Nanobody design against a plasmid maintenance system antidote protein

The target is a plasmid maintenance system antidote protein, or possibly one domain of it. Its site combines helical surfaces with a short strand and a loop.

Target sequence: MYVKIGDEIAFHPGECLEEFVESCRMTPYQLASKIGMDVDYVQGLIDGSQSVTKEFAKTMADHYGFADDGQFWLNLQETFDKKVGDRDV

Starting nanobody: DVQLVESGGGLVQAGGSLRVSCAASGRTSISNGMGWFRQAPGKEREFVAAINLSDGSTYYADSVKGRFTISRDSAKNTVYLQMNSLKPEDTAVYYCAAGFMRNPLGMRNEAFMAYWGQGTQVTVSS

In silico complex, binder last:
Amino acid sequence: MYVKIGDEIAFHPGECLEEFVESCRMTPYQLASKIGMDVDYVQGLIDGSQSVTKEFAKTMADHYGFADDGQFWLNLQETFDKKVGDRDV
Amino acid sequence: DVQLVESGGGLVQAGGSLRVSCAASGRTSISNGMGWFRQAPGKEREFVAAINLSDGSTYYADSVKGRFTISRDSAKNTVYLQMNSLKPEDTAVYYCAAGFMRNPLGMRNEAFMAYWGQGTQVTVSS
């Protein structure tokens, strides 16, 4: 999911997560089961109704080797939040 | 275990050519997109070129269009950047990056790159 703000596009972290699960040939349900997290939360990340948490980022790093306890996921969320926040100003 | 390893950087005269390579191993072999970014001294890192690993589509910064060509060898999980007609302003550290965004706007954005190489220096003398 993404939000268009003028000429810019704000990508929700779920865009990246959806591509990740597709590249691994998994469903969001299978990912949630594999990492031991709530399936509704994982699907909400993909749908854009949920935000990346430190728990999610750490859990992904532990299972898939993302560096710095999964800071990549937190950075995606921060980038999205800043772009959406600029829209509201 | 994830690694991107760049090679092929060096010193070249203006007007010359150079080919840099990026070999991917481990989880980066399942990435949907790979590309190149560069950082010149005193400048921000900028997008150079990217390739969609699913369909082979390529994307270039305007400053390199017609001079640089990105390509892949799927058998070796390797991406190449052929740099022709090099200019002194092409001098930079070139970083290989891999991510899961195949959308051209996402592939141009370093924030969506999950894996990075250590960089290789390209120096173009006048």
């Amino acid at each position: 999911m993404y939000v268009k703000i003028g000429d810019e596009i704000a990508f929700h972290p779920g865009e990246c997560l959806e591509e990740f699960v597709e590249s691994c040939r998994m469903t969001p349900y299978q990912l949630a089961s594999k990492i031991g997290m709530d399936v509704d939360y994982v699907q909400g990340l993909i749908d854009g109704s949920q935000s990346v948490t430190k728990e999610f980022a750490k859990t992904m790093a532990d299972h898939y080797g993302f560096a710095d306890d999964g800071q990549f996921w937190l950075n995606l969320q921060e980038t999205f939040d800043k772009k959406v926040g600029d829209r509201d100003v | 275990d994830v690694q991107l390893v760049e090679s092929g950087g060096g010193l070249v005269q203006a007007g010359g050519s150079l080919r840099v390579s990026c070999a991917a191993s481990g989880r980066t072999s399942i990435s949907n997109g790979m590309g190149w970014f560069r950082q010149a001294p005193g400048k921000e890192r900028e997008f150079v070129a990217a390739i969609n690993l699913s369909d082979g589509s390529t994307y270039y910064a305007d400053s390199v269009k017609g001079r640089f060509t990105i390509s892949r060898d799927s058998a070796k999980n390797t991406v190449y950047l052929q740099m022709n007609s090099l200019k002194p302003e092409d001098t930079a550290v070139y970083y290989c990056a891999a991510g899961f965004m195949r959308n051209p706007l996402g592939m141009r954005n370093e924030a969506f790159m999950a894996y990075w190489g250590q960089g290789t220096q390209v120096t173009v003398s006048s």

Numbering runs sequentially along each chain, with no antibody scheme applied. Every structure here is computed, and every statement about binding is inferred from those structures, with nothing measured.

The site takes in target I9 to F11 on the strand, Y64 to A67 leading into the loop, and the helical stretches E15 to C24 and F72 to T79. The starting nanobody meets it mostly through CDR3, with help from CDR1. Each mutant is made from the best design so far, called the parent, and compared with it.

1. With L105V/A114Y in CDR3, the binder's hold on the target is predicted to stay about the same. The shorter valine gives up the leucine's contact with target I9 and F11, while the tyrosine keeps target F72 and adds F66. Binder I30 also loses its backbone hydrogen bond to target S23. Gains and losses may cancel, and the parent stays.

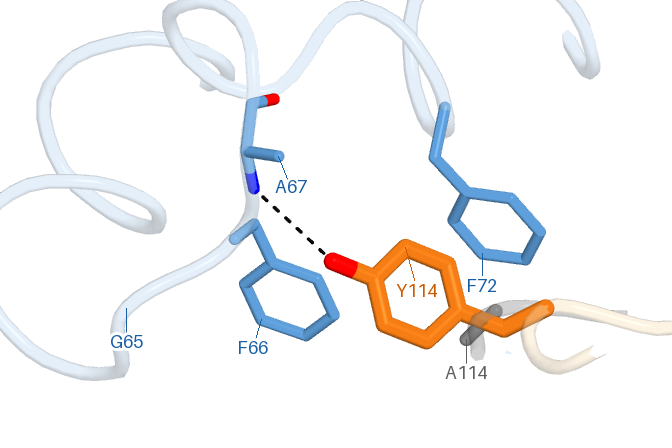
A114Y beside target G65, F66, A67 and F72, with the old side chain gray, the new one orange and target residues blue, as in all close-ups. Only one of the repeated predictions is pictured each time, with dashes for its possible hydrogen bonds; a bond that most other predictions lack is treated as absent in the text.

2. A111G/A114S: the predicted call is worse. Binder A111 only grazes target F72, L76 and T79, and A114 rests against F72. The mutant cannot be placed reliably, so its contacts are unknown. Removing one methyl group and making another polar plausibly suits this largely nonpolar patch poorly.

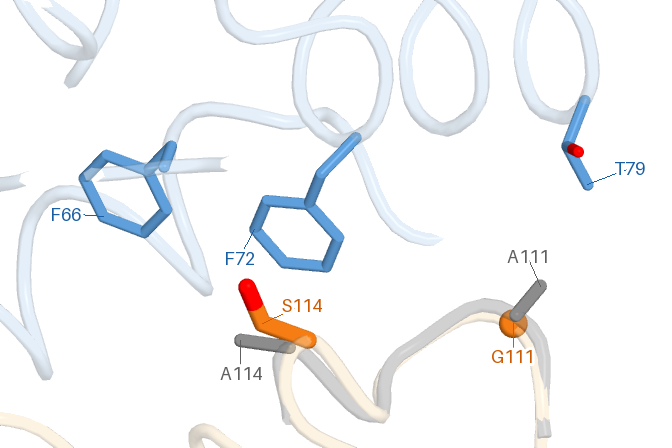
A111G/A114S overlaid on the parent's pose, near target F66, F72 and T79.

3. In this model, R102N/L105R appears to leave the binder worse at binding. Binder R102 forms salt bridges with target E19 and E22, and L105 covers target I9 and F11. Asparagine has no charge to offer the glutamates, and arginine brings one to a hydrophobic spot. Either could matter, but no dependable pose emerges to tell them apart.

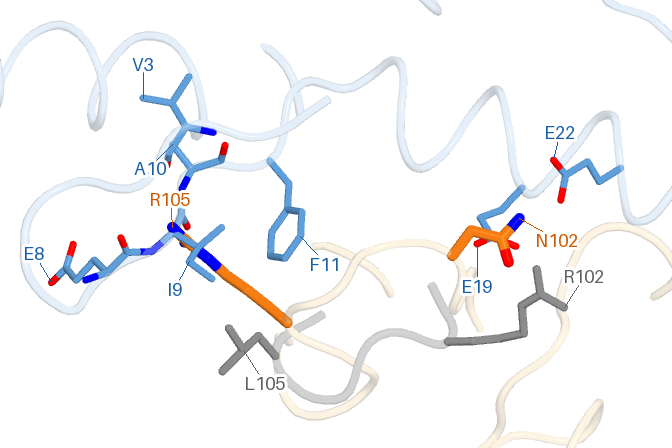
R102N/L105R overlaid on the parent's pose, near target I9, F11, E19 and E22.

4. The I30Q/A114W mutant looks like a worse binder than the parent in the prediction, and its placement is uncertain. Binder I30, in CDR1, bonds to target S23 through its backbone, which glutamine could also do. Tryptophan may be too bulky beside target F72, although tyrosine at binder position 114 is accommodated in mutant 1.

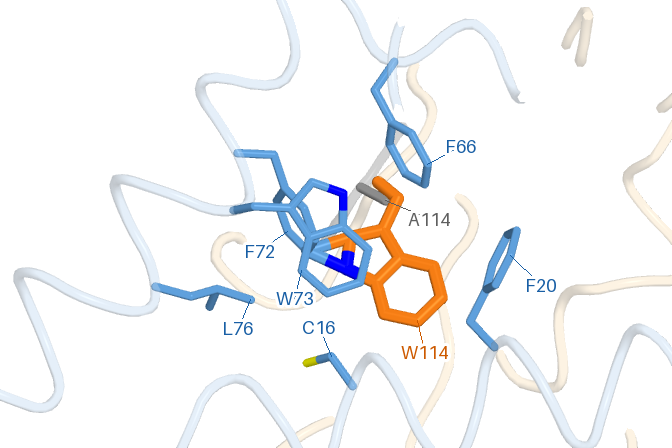
A114W among target F20, F66, F72, W73 and L76.

5. The predicted effect of L105F/F112G on binding is a reduction. Binder L105 lies against target I9 and F11, and F112 against target F11 and L76. The mutant has no trustworthy pose. Glycine removes an entire ring between the target's strand and helix, which a new ring at position 105 probably cannot replace.

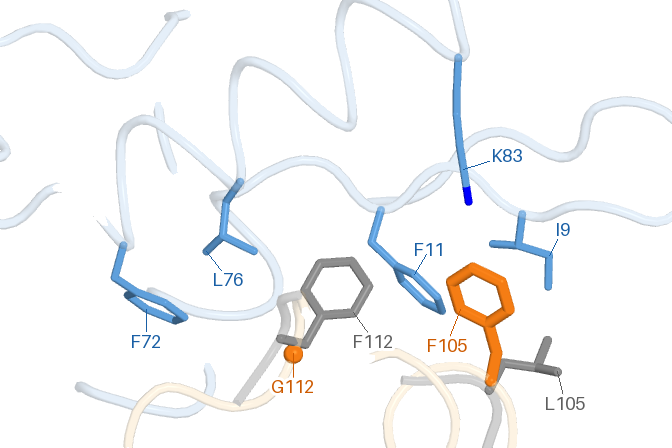
L105F/F112G overlaid on the parent's pose, near target I9, F11, F72 and L76.

6. With I30Q/F100V, the binder's hold is expected to loosen, and the model settles on no clear arrangement. Binder F100, in CDR3, sits against target C16 and F20, and valine may be too short to cover them. I30Q also features in mutant 4, so the loss cannot be assigned to valine alone.

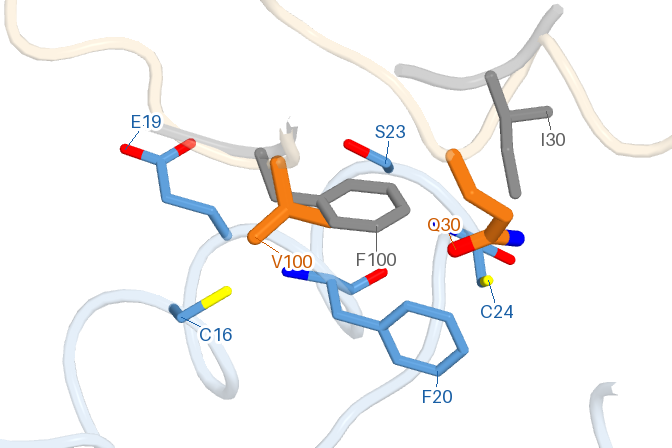
I30Q/F100V overlaid on the parent's pose, near target C16, F20, S23 and C24.

7. R102S/A111I: the predicted call is better. Serine trades the arginine's salt bridges for side-chain and backbone hydrogen bonds to target E19. Isoleucine sits firmly against target L76 and T79, which alanine only brushes, so better hydrophobic filling is a likely contributor. Binder I30 loses its bond to target S23. Both changes enter the new parent.

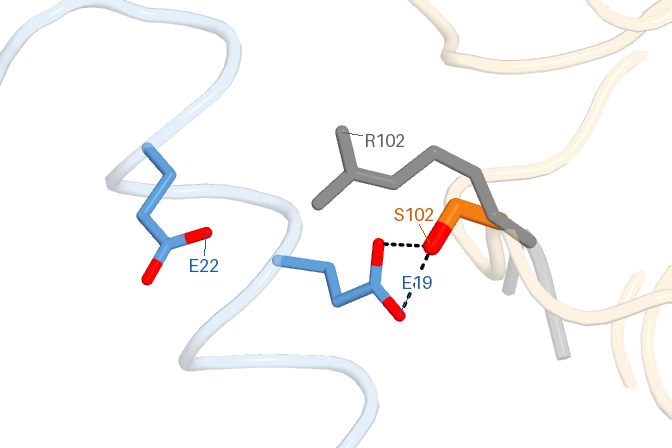
R102S beside target E19 and E22.

8. In this model, N32H/F100Y appears to weaken binding. Binder N32, in CDR1, hydrogen-bonds to target E19, and F100 nestles among target C16, F20 and F66. Histidine alters the bonding geometry, and tyrosine adds a hydroxyl in nonpolar surroundings. With the mutant's pose unresolved, both explanations remain guesses.

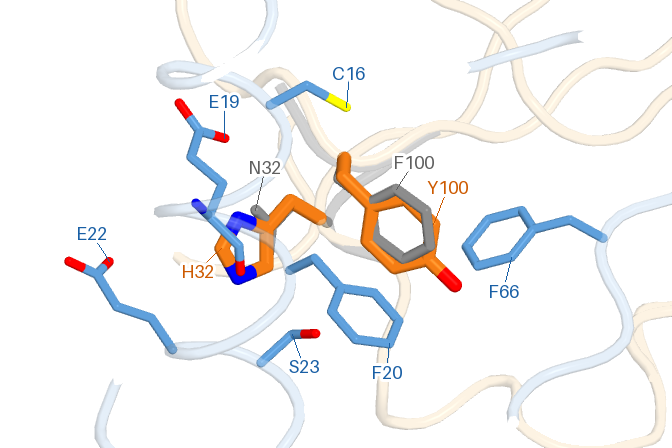
N32H/F100Y near target C16, E19, F20 and F66.

9. The F112Y/A114P mutant looks like a better binder than the parent in the prediction. Tyrosine keeps the ring's contact with target F11 and L76 and adds a hydrogen bond to the F11 backbone, which may anchor it to the strand. Proline touches target F66 and F72, as alanine does. Binder I30 regains target S23, while binder N32 and M101 lose target E19 and E15, respectively. This becomes the parent.

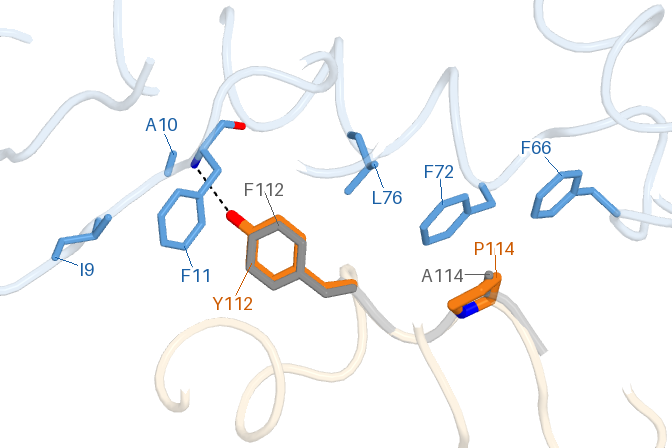
F112Y/A114P with target F11, F66, F72 and L76.

10. The predicted effect of S54R/L105A on binding is an improvement. Binder S54, in CDR2, has no lasting contact, whereas arginine reaches target E19 and E22 and forms salt bridges. Alanine lets go of target I9 but keeps F11, and binder M101 recovers target E15. The charge pairing may outweigh the smaller hydrophobic contact. Both changes are carried forward.

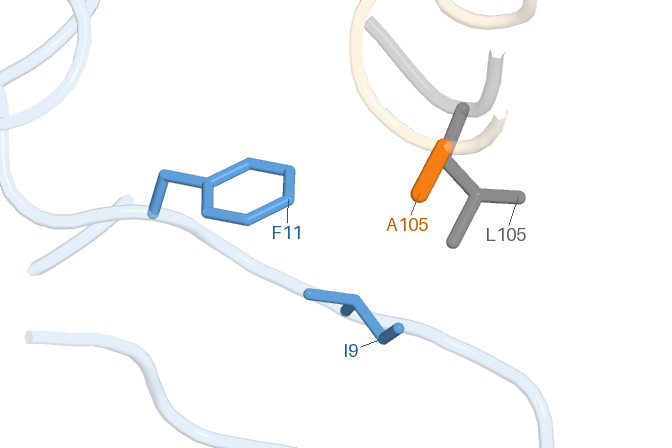
L105A beside target I9 and F11.

11. With F100T/S102L, the binder's hold is predicted to loosen greatly. Threonine keeps target E19 and F20 but loses the ring's contact with C16 and F66. Leucine retains only the backbone bond to target E19, and binder R54 loses its salt bridges. New hydrogen bonds from binder M101, P114 and Y115 apparently do not compensate.

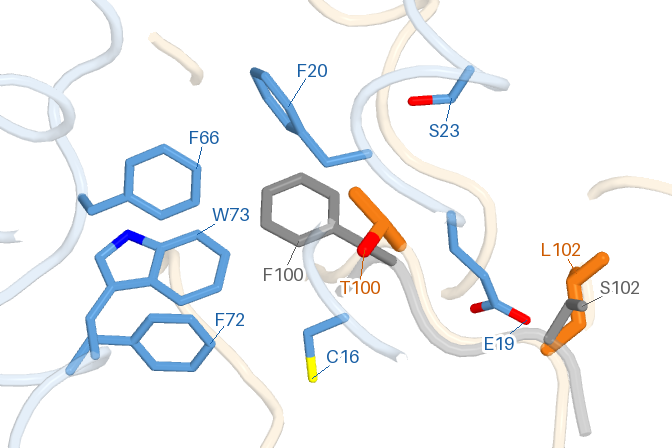
F100T/S102L with target C16, E19, F20 and F66.

12. M101V/N103T, both in CDR3: the predicted call is far worse. Methionine spans target F11, E15 and C16, while the short, branched valine reaches only C16. Binder position 103 skims target F11 either way. Binder S102 also loses its bonds to target E19, and R54 its bridge to E22. Lost reach at position 101 is the likelier cause, though it is not isolated.

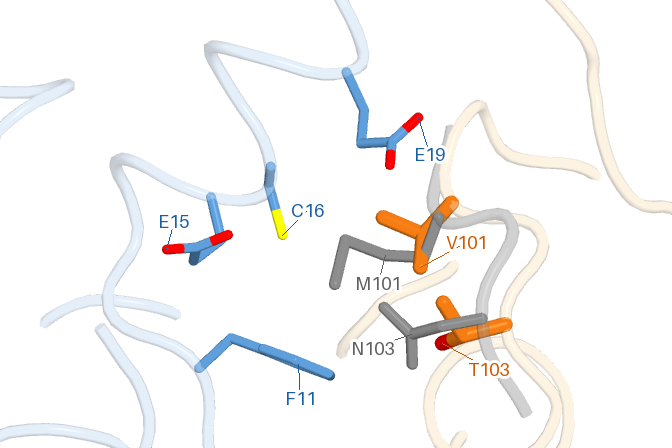
M101V/N103T with target F11, E15, C16 and E19.

13. In this model, F100W/Y112R appears to leave the binder far worse at binding, with no credible pose. Tryptophan may crowd the space F100 occupies among target C16, E19, F20 and F66. Arginine replaces the ring that touches target F11 and L76 and bonds to the strand, putting a charge against hydrophobic residues.

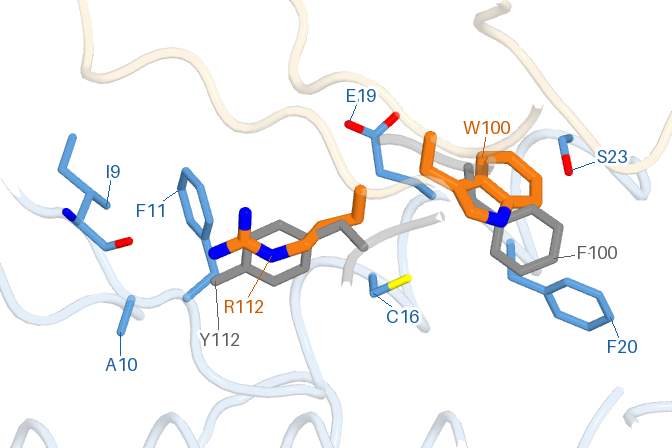
F100W/Y112R overlaid on the parent's pose, near target F11, C16, E19 and F20.

14. The A105Y/M113F mutant looks neither better nor worse than the parent in the prediction. Tyrosine keeps target F11 and restores contact with I9, while binder position 113, also in CDR3, only grazes target F72 with either side chain. Binder R54 loses its bridge to target E19. Extra bulk brings no evident net gain, and the parent stays.

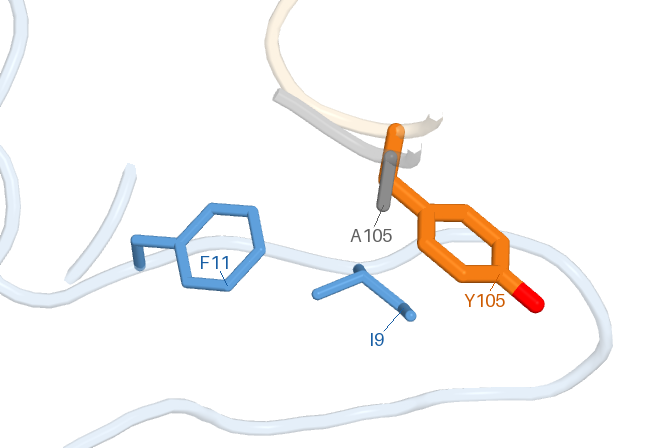
A105Y beside target I9 and F11.

15. The predicted effect of G106E/Y112F on binding is a large reduction. Phenylalanine keeps target L76 but loses both the contact and the hydrogen bond with F11. Binder M101 also leaves target F11, and S102 leaves E19. This supports a role for the tyrosine hydroxyl. However, glutamate at position 106, which scarcely meets target F11, could also disturb CDR3 by replacing a flexible glycine.

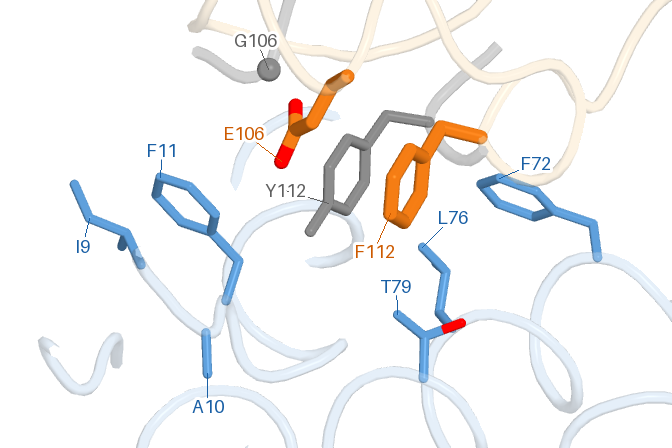
G106E/Y112F near target I9, F11, F72 and L76.

16. With M107L/P114A in CDR3, the binder's hold is predicted to tighten. Position 107 makes no lasting contact before or after. Alanine keeps target F66 and F72 and adds a backbone-to-backbone hydrogen bond with A67, while binder Y115 bonds to the target Y64 backbone and touches G65. A closer fit along this loop may explain the gain. Binder F100 trades target C16 for S23, R54 loses target E22, and S102 loses its backbone bond to target E19. This is the new parent.

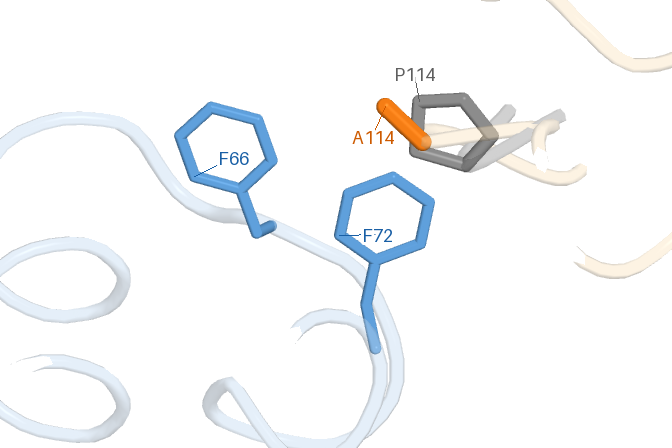
P114A beside target F66 and F72.

17. R54S/I111P: the predicted call is far worse. Binder R54 has no persistent contact in this parent, nor does serine, so contacts reveal little about that change. Proline only brushes target F72, L76 and T79, where isoleucine sits snugly against the last two. Poorer filling and a constrained backbone are plausible causes.

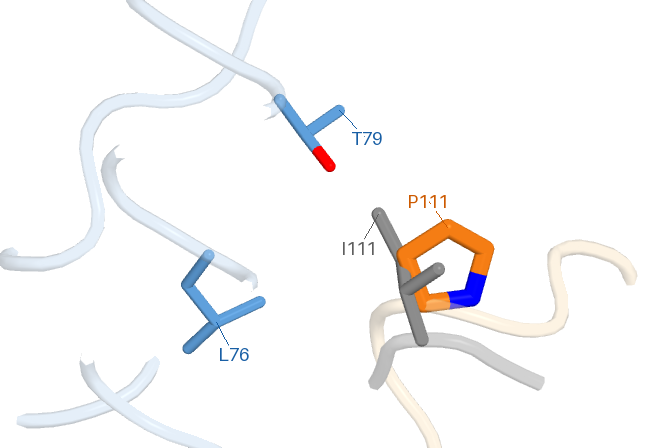
I111P beside target L76 and T79.

The best design overall is mutant 16, predicted to bind far better than the start, with a confidently modelled interface. It carries S54R/R102S/L105A/M107L/A111I/F112Y, and position 114 is back to alanine.

Final nanobody: DVQLVESGGGLVQAGGSLRVSCAASGRTSISNGMGWFRQAPGKEREFVAAINLRDGSTYYADSVKGRFTISRDSAKNTVYLQMNSLKPEDTAVYYCAAGFMSNPAGLRNEIYMAYWGQGTQVTVSS

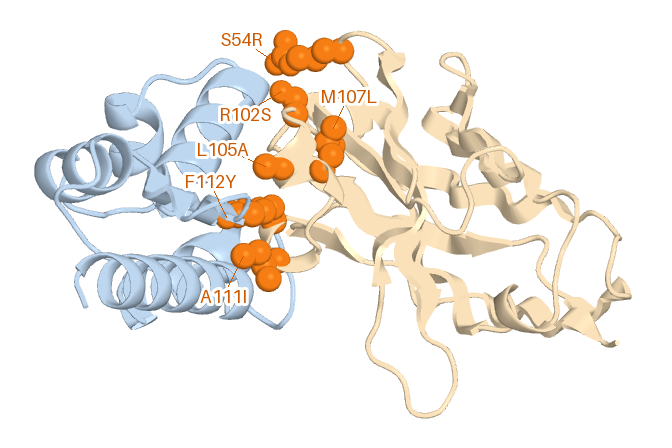
The whole final complex, with the target pale blue, the binder pale orange and side chains that differ from the start as orange spheres.

The predictions favor a mostly hydrophobic CDR3 face secured by hydrogen bonds to the target's backbone. Since changes come in pairs, each preference is an inference. The core is binder F100 against target E19, F20, S23 and F66, a long, flexible M101 across target F11, E15 and C16, and a branched aliphatic I111 on target L76 and T79. Binder Y112 supplies both a ring for target F11 and L76 and a hydroxyl for the F11 backbone.

At the edges, alanine suits binder position 114, where it joins Y115 along target Y64 to A67, and binder I30 meets target S23 and C24. Binder position 105 accepts small or large uncharged residues in some combinations. Binder R54 and S102 each arrive in a mutant predicted to bind better, but their bonds to the target glutamates do not persist in the final model.

The predictions argue against replacing binder F100, whether with smaller or larger residues, shortening M101, putting glycine or proline at 111, or giving up the tyrosine at 112. They also disfavor charged side chains beside target F11.